Interviewer: The target is an Imm1 family immunity protein from Archangium sp.: MTVVKRLIEECWEGVRNLECVRENPDPLDVAQAIRRLDQRRHTLVALEADSEAHMLVGGGNGDYVISATLDGLTFLNLVTAPVHQRDVKVVVGGQDGLYAPHLIIAQDAALKAALTFTERGQLDPRFRWESR

The starting antibody Fv is: VH: DVQLQESGPSLVKPSQTLSLTCSVTGDSITSDAWSWIRKFPGNRLEYMGFVSDYGSPTYNPSLKSRISITRDTSKNQYYLDLNSVTTEDTATYYCANQARGYWGQGTLVTVSA VL: DIVLTQSPATLSVTPGNSVSLSCRASQSILKFLHWYQQKSHESPRLLIKYASKRLSGIPSRFSGSGSGTDFTLSINSVETEDFGMYFCQQGLLFFATFGGGTKLEIK

Predicted starting complex, target first:
Amino acid sequence: MTVVKRLIEECWEGVRNLECVRENPDPLDVAQAIRRLDQRRHTLVALEADSEAHMLVGGGNGDYVISATLDGLTFLNLVTAPVHQRDVKVVVGGQDGLYAPHLIIAQDAALKAALTFTERGQLDPRFRWESR
Amino acid sequence: DVQLQESGPSLVKPSQTLSLTCSVTGDSITSDAWSWIRKFPGNRLEYMGFVSDYGSPTYNPSLKSRISITRDTSKNQYYLDLNSVTTEDTATYYCANQARGYWGQGTLVTVSA
Amino acid sequence: DIVLTQSPATLSVTPGNSVSLSCRASQSILKFLHWYQQKSHESPRLLIKYASKRLSGIPSRFSGSGSGTDFTLSINSVETEDFGMYFCQQGLLFFATFGGGTKLEIK
Repeated sequence: MTVVKRLIEECWEGVRNLECVRENPDPLDVAQAIRRLDQRRHTLVALEADSEAHMLVGGGNGDYVISATLDGLTFLNLVTAPVHQRDVKVVVGGQDGLYAPHLIIAQDAALKAALTFTERGQLDPRFRWESR
Repeated sequence: DVQLQESGPSLVKPSQTLSLTCSVTGDSITSDAWSWIRKFPGNRLEYMGFVSDYGSPTYNPSLKSRISITRDTSKNQYYLDLNSVTTEDTATYYCANQARGYWGQGTLVTVSA
Repeated sequence: DIVLTQSPATLSVTPGNSVSLSCRASQSILKFLHWYQQKSHESPRLLIKYASKRLSGIPSRFSGSGSGTDFTLSINSVETEDFGMYFCQQGLLFFATFGGGTKLEIK
């Protein structure tokens, strides 16, 4: 049994970009949705609990940005030691953004953070989180 | 209660740097993130960027080459610097914490020769 | 890039009547749409976040609905203090995009 009750992602009917909701996703559903992120047709995964808590995972193709809130008031980004030397363009929810290198998360870390949130409703303590 | 107050010049010449200060009372600027937003004549709003609780800025890509947001935790203030301004930068500038719904009163900055 | 289109640009209403304001996104923004009110000479005031969650202190005559691309702010029985500008705003992660606004004015 997981804390996340809904998984939301882009889906497509031909050229139409739609919102698709999966109720009561298991950890595999979450991992597969994050792996679908490609910064083009799939640019955002939203993970919602029944509470105010949610996590957003955007980007794809090796460069991810993660935002979370446990209370709907304080919003935090997963941060890491930078790999990139310059700001990175990442598409999130169909929107281009230019992100500082410390906000750019590798897929493995994005998966770990998302799965901890999905199963436990917690920000993964192995990582550092910064208010936005 | 948290209060935000903008201060700075009301008139700036083209090509100069527009510099504003936001003074925050009622909370530490290290406990959250703080934003700059501007409103142009004609009521268009633009989100400019923010500085994180650790002092890391993030900027609207449309402004990235010209904008700097910094802070001074000892004064509980954060700052906007916008370089190489033109008359198109004439706007009312707000400091804000959007997630909590806190906004300053706004300050009109006119860019004119 | 996501464009938010608000309609109508101006809405004239007699106090006591109900109105609906539209915000349409160029592609899905899920439920991450927020509504602001701005009266003359005031700062923006957040009314509704996440499409439908009214903030504490906002009168119950305000309500929001929608998901995906089509969003509505409803005001039941408009009062004289409700006249002013209304903006929708999306902000999925880092950057807000605002709609062009709807002016609510007395008929």

Designer: However plausible, all structures and binding effects here are computed, not measured.

Interviewer: Numbering each chain sequentially, does HC D53Y/S56H weaken or strengthen the predicted grip?

Designer: Weakens it greatly. In the parent sequence, HC D53 hydrogen-bonds to target S131 and HC S56 to target E130. The variant finds no reliable placement, perhaps because rings crowd these polar contacts.

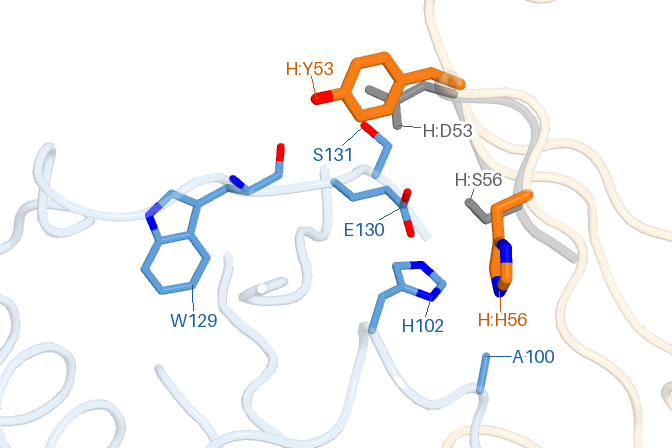
HC D53Y/S56H overlaid on the parent pose near target E130 and S131, with old side chains gray, new ones orange and target residues blue. Each close-up shows one of several predicted models, with close polar atoms joined by dashes; a bond that most other predictions lack is treated as absent in the text.

Interviewer: Should I expect HC S56N/T58Y with LC L92F to change binding?

Designer: Yes, for the better, by prediction. HC N56 keeps the bond to target E130. HC T58 hardly reached the target, whereas tyrosine hydrogen-bonds to its H102 and E130. LC F92 retains target L44 and trades G93 for the more hydrophobic L56. All three edits carry forward, sharing the credit.

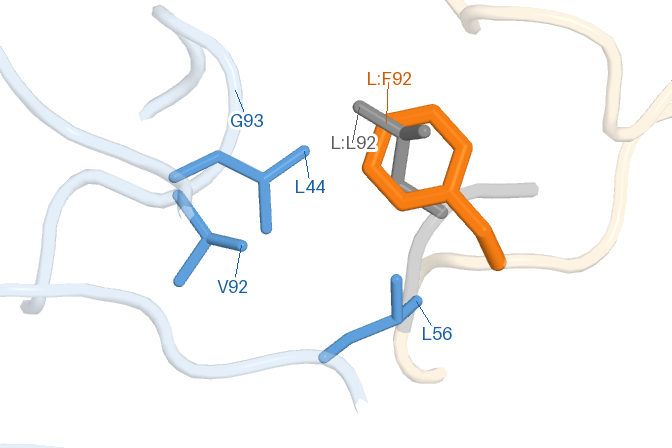
LC L92F beside target L44 and L56.

Interviewer: Would HC A33W/Y58E/A99W hurt the grip?

Designer: Yes, modelled binding is far weaker, with no dependable pose. Tryptophans may not fit where alanines meet target S131, R132 and F75, and HC E58 would put negative charge near target E130.

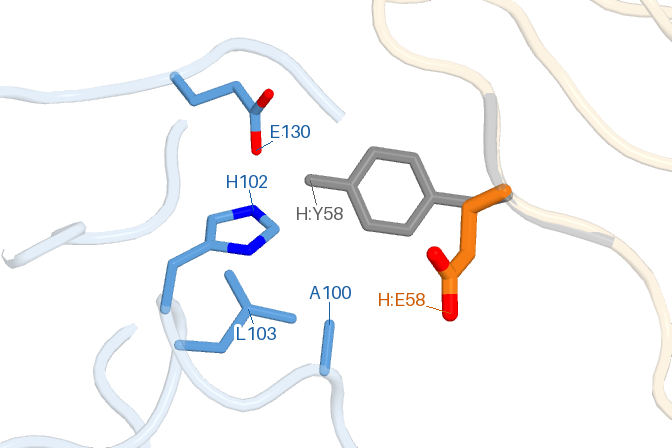
HC Y58E overlaid on the parent pose near target H102 and E130.

Interviewer: Does HC R100D with LC L30V/G91W weaken or strengthen it?

Designer: Weakens it sharply in the model. HC D100 loses arginine's contacts with target L73 and T74, and the shorter LC V30 leaves target I8 and E19. LC W91 rests against target R132 but gives up a backbone hydrogen bond to it.

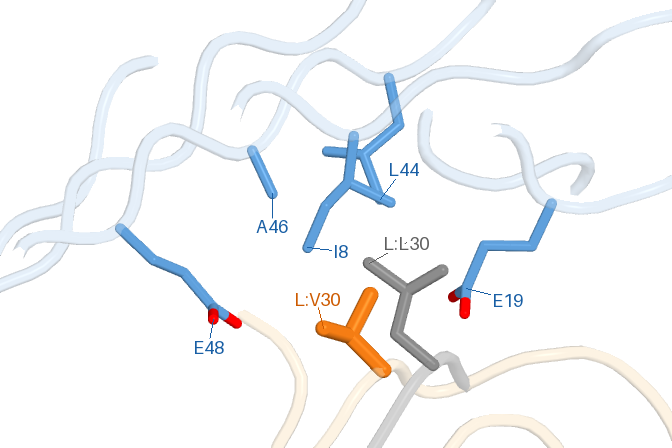
LC L30V near target I8, E19 and L44.

Interviewer: Should HC A99S with LC F94I leave binding intact?

Designer: It should change it for the better. HC residue 99 shifts from target F75 to T74, a plausible neighbour for a hydroxyl. LC I94 keeps target Y99 but loses L103. Elsewhere, LC Q27 and S28 gain hydrogen bonds, so the benefit may be indirect. Both edits join the parent sequence.

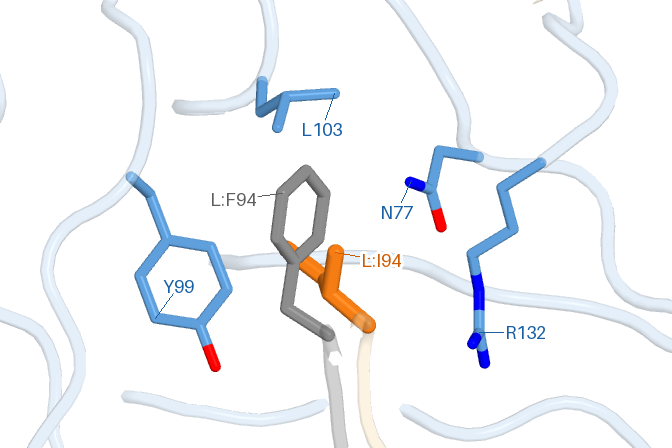
LC F94I near target Y99 and L103.

Interviewer: Would HC N56S with LC L93G/I94L hurt?

Designer: Yes, predicted binding weakens. HC S56 still bonds to target E130. LC G93 keeps its backbone bond to target R132 but has no side chain to meet Q95, and LC residue 94 swaps target Y99 for R132. Lost packing may be responsible.

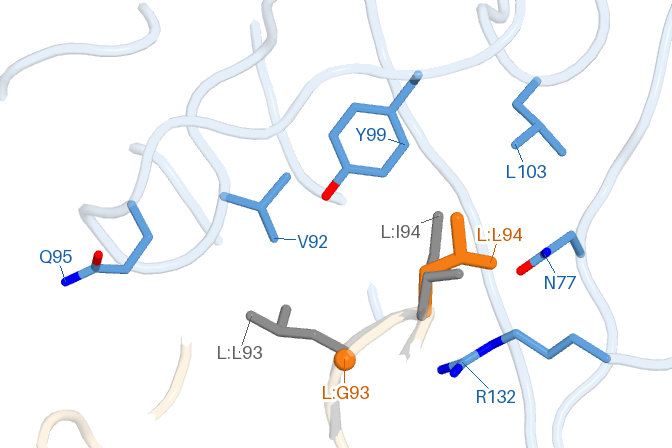
LC L93G/I94L near target Q95, Y99 and R132.

Interviewer: Does HC N56T with LC F32L/I94L loosen or tighten the grip?

Designer: Loosens it, by prediction. HC T56 retains target E130, and LC L94 retains target Y99. But LC F32 spanned target H54, T69, G72 and F75, while leucine holds only F75. A broad ring seems to suit that surface.

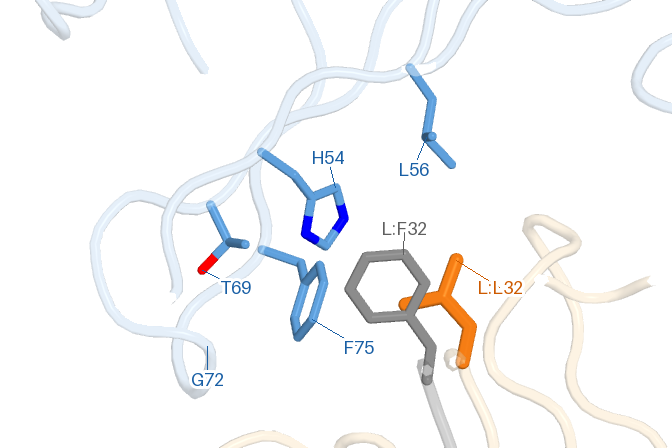
LC F32L among target H54, T69, G72 and F75.

Interviewer: Should I expect HC D32G/R100K with LC G91T to alter binding?

Designer: Yes, computed binding improves. LC G91 only grazed the target, whereas threonine lies against its F75 and makes a backbone hydrogen bond to R132. The HC positions contribute little contact before or after. That suggests LC T91 matters, though it is never tested alone. The parent sequence takes all three.

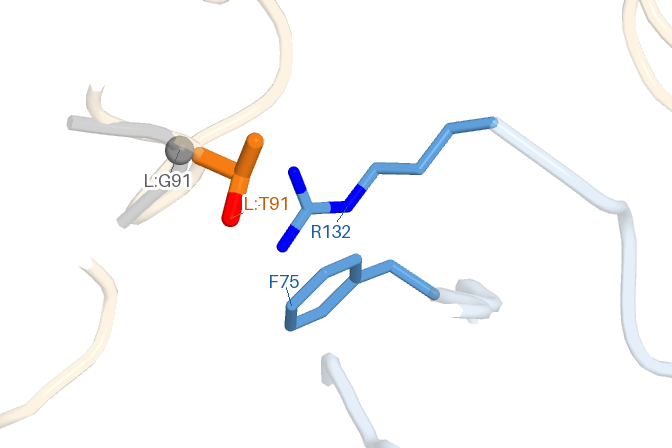
LC G91T beside target F75 and R132.

Interviewer: Would HC F50L/S99D with LC L30P hurt the grip?

Designer: Yes, severely in the model. HC L50 still meets target R132, and HC D99 still meets target L73 and T74, though now with a charge beside a hydrophobic side chain. LC P30 loses target H54, and LC T91 loses its bond to target R132.

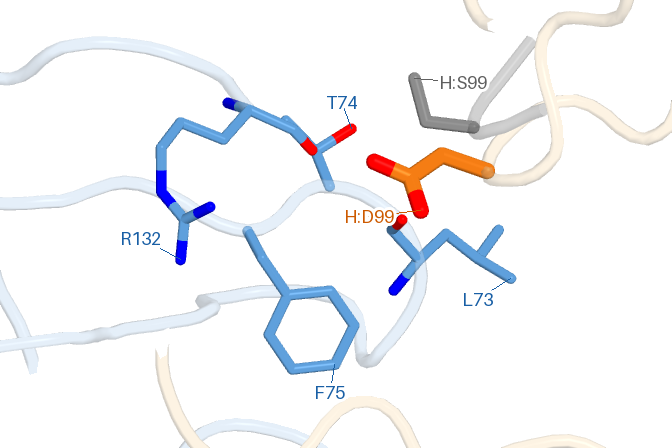
HC S99D near target L73 and T74.

Interviewer: Does HC F50L/S52T/S99F weaken or strengthen binding?

Designer: Weakens it greatly, by prediction. HC L50 keeps target R132, and HC T52 keeps the bond to target E130. HC F99 trades target T74 for F75, which LC F32 and H34 both lose, so the new ring may displace them. HC F50L, shared with the previous step, is also suspect.

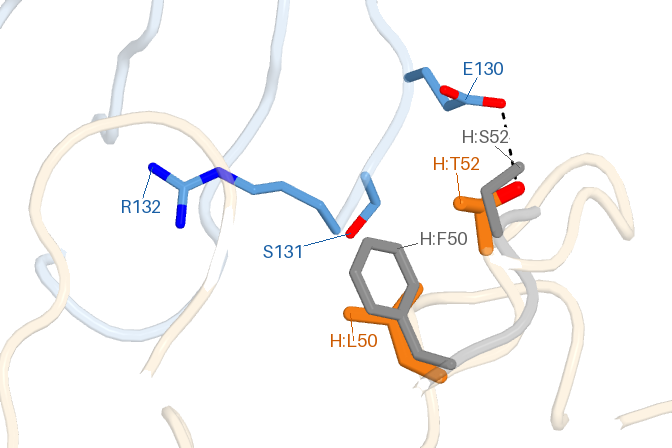
HC F50L/S52T beside target E130, S131 and R132.

Interviewer: Should HC S99I with LC F32I/I94Y leave binding intact?

Designer: No, expect it to be far worse. HC I99 keeps serine's partners, and LC Y94 adds target L103 and a hydrogen bond to the L98 backbone. However, LC I32 loses target L56, and the salt bridge between LC K31 and target E48 disappears. Those losses may outweigh the gains.

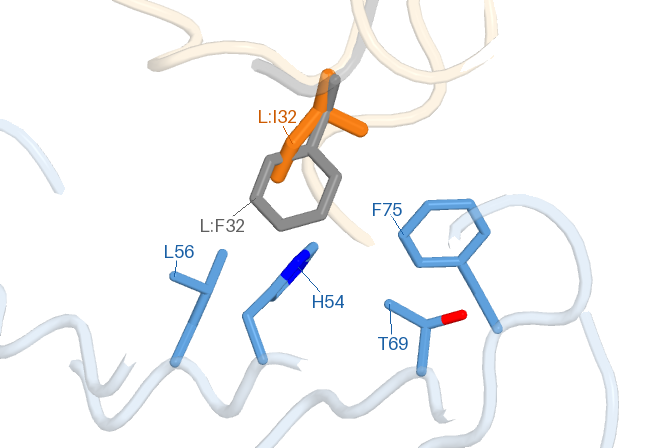
LC F32I near target H54, L56 and F75.

Interviewer: Would HC N56S/Q98L with LC L93G hurt?

Designer: No, predicted binding holds about steady, and the parent sequence stays. HC S56 keeps target E130, and HC residue 98 only brushes target L73 either way. LC G93 loses target V92 but retains its backbone bond to R132. The LC K31 salt bridge goes here too, so it seems dispensable. This also casts suspicion on LC I94L in step six, although the background differs.

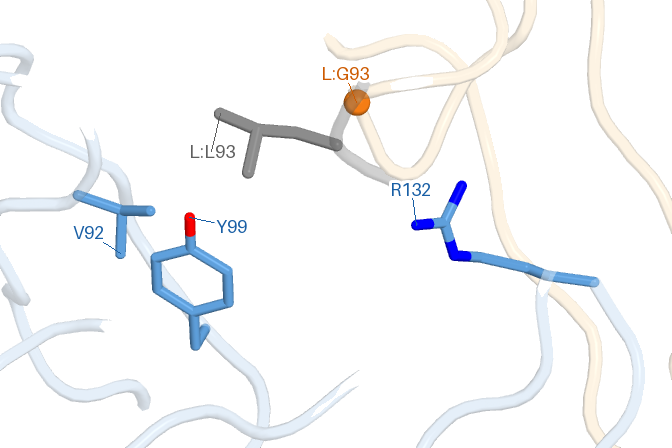
LC L93G near target V92 and R132.

Interviewer: Does HC S99N with LC Y50R/F92V weaken or strengthen the grip?

Designer: Weakens it heavily in the model. LC Y50 lay against target E52 and G72 and hydrogen-bonded to H54, while arginine scarcely engages, even with that glutamate nearby. LC V92 largely withdraws from target L44, L56 and R132. HC N99 moves from target L73 and T74 to F75 and the R132 backbone, apparently without compensating.

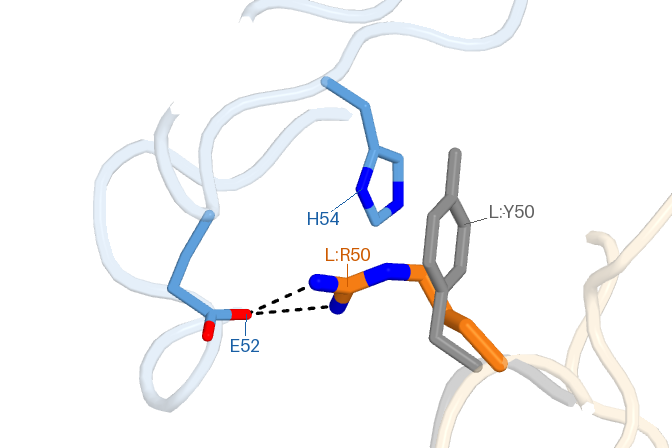
LC Y50R near target E52 and H54, with the old binder overlaid on the new pose.

Interviewer: Should I expect HC G32L/D53Q to change binding?

Designer: No, it is predicted to stay essentially unchanged. HC residue 32 remains peripheral. HC Q53 preserves hydrogen bonding to target S131 and adds the W129 backbone, yet the extra contact brings no clear benefit. Neither edit is kept.

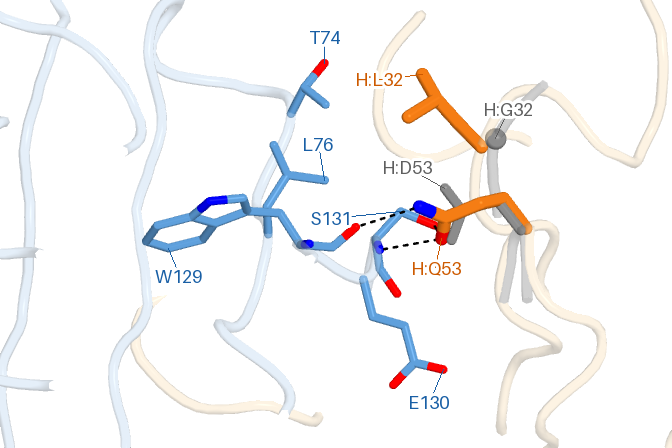
HC G32L/D53Q near target T74, W129 and S131.

Interviewer: Which design is best overall?

Designer: The one from step eight, carrying HC D32G/S56N/T58Y/A99S/R100K and LC G91T/L92F/F94I. Its interface is confidently modelled, and it is predicted to bind far better than the start: VH: DVQLQESGPSLVKPSQTLSLTCSVTGDSITSGAWSWIRKFPGNRLEYMGFVSDYGNPYYNPSLKSRISITRDTSKNQYYLDLNSVTTEDTATYYCANQSKGYWGQGTLVTVSA VL: DIVLTQSPATLSVTPGNSVSLSCRASQSILKFLHWYQQKSHESPRLLIKYASKRLSGIPSRFSGSGSGTDFTLSINSVETEDFGMYFCQQTFLIFATFGGGTKLEIK

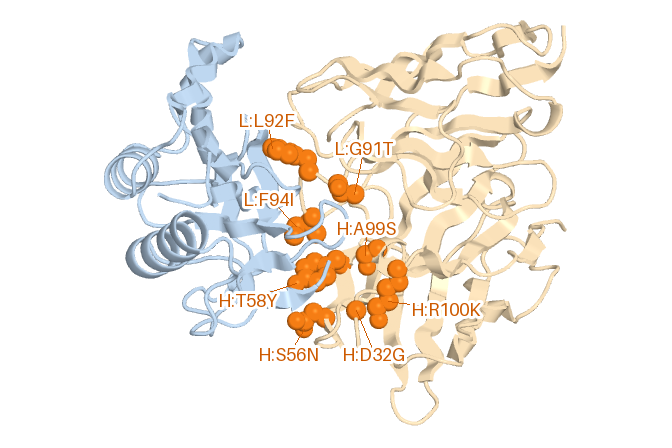
The final complex, with the target pale blue, the binder pale orange and side chains that differ from the start as orange spheres.

Interviewer: What does this target want from a binder?

Designer: The predictions favor hydrogen-bonding side chains at HC 52, 53, 56 and 58 around target E130 and S131, with tyrosine at HC 58 also reaching target H102. Target R132 is held by HC F50 and the backbone of LC 91 to 93. Aromatics at LC 32, 50 and 92 cover the surface around target L44, H54, L56 and F75. Threonine suits LC 91, isoleucine LC 94, and a small serine HC 99.

Because every step combines edits, the cautions are inferences: avoid replacing those aromatics, shortening LC L30, enlarging HC S99, or putting large rings at HC 33, HC 53 or LC 91.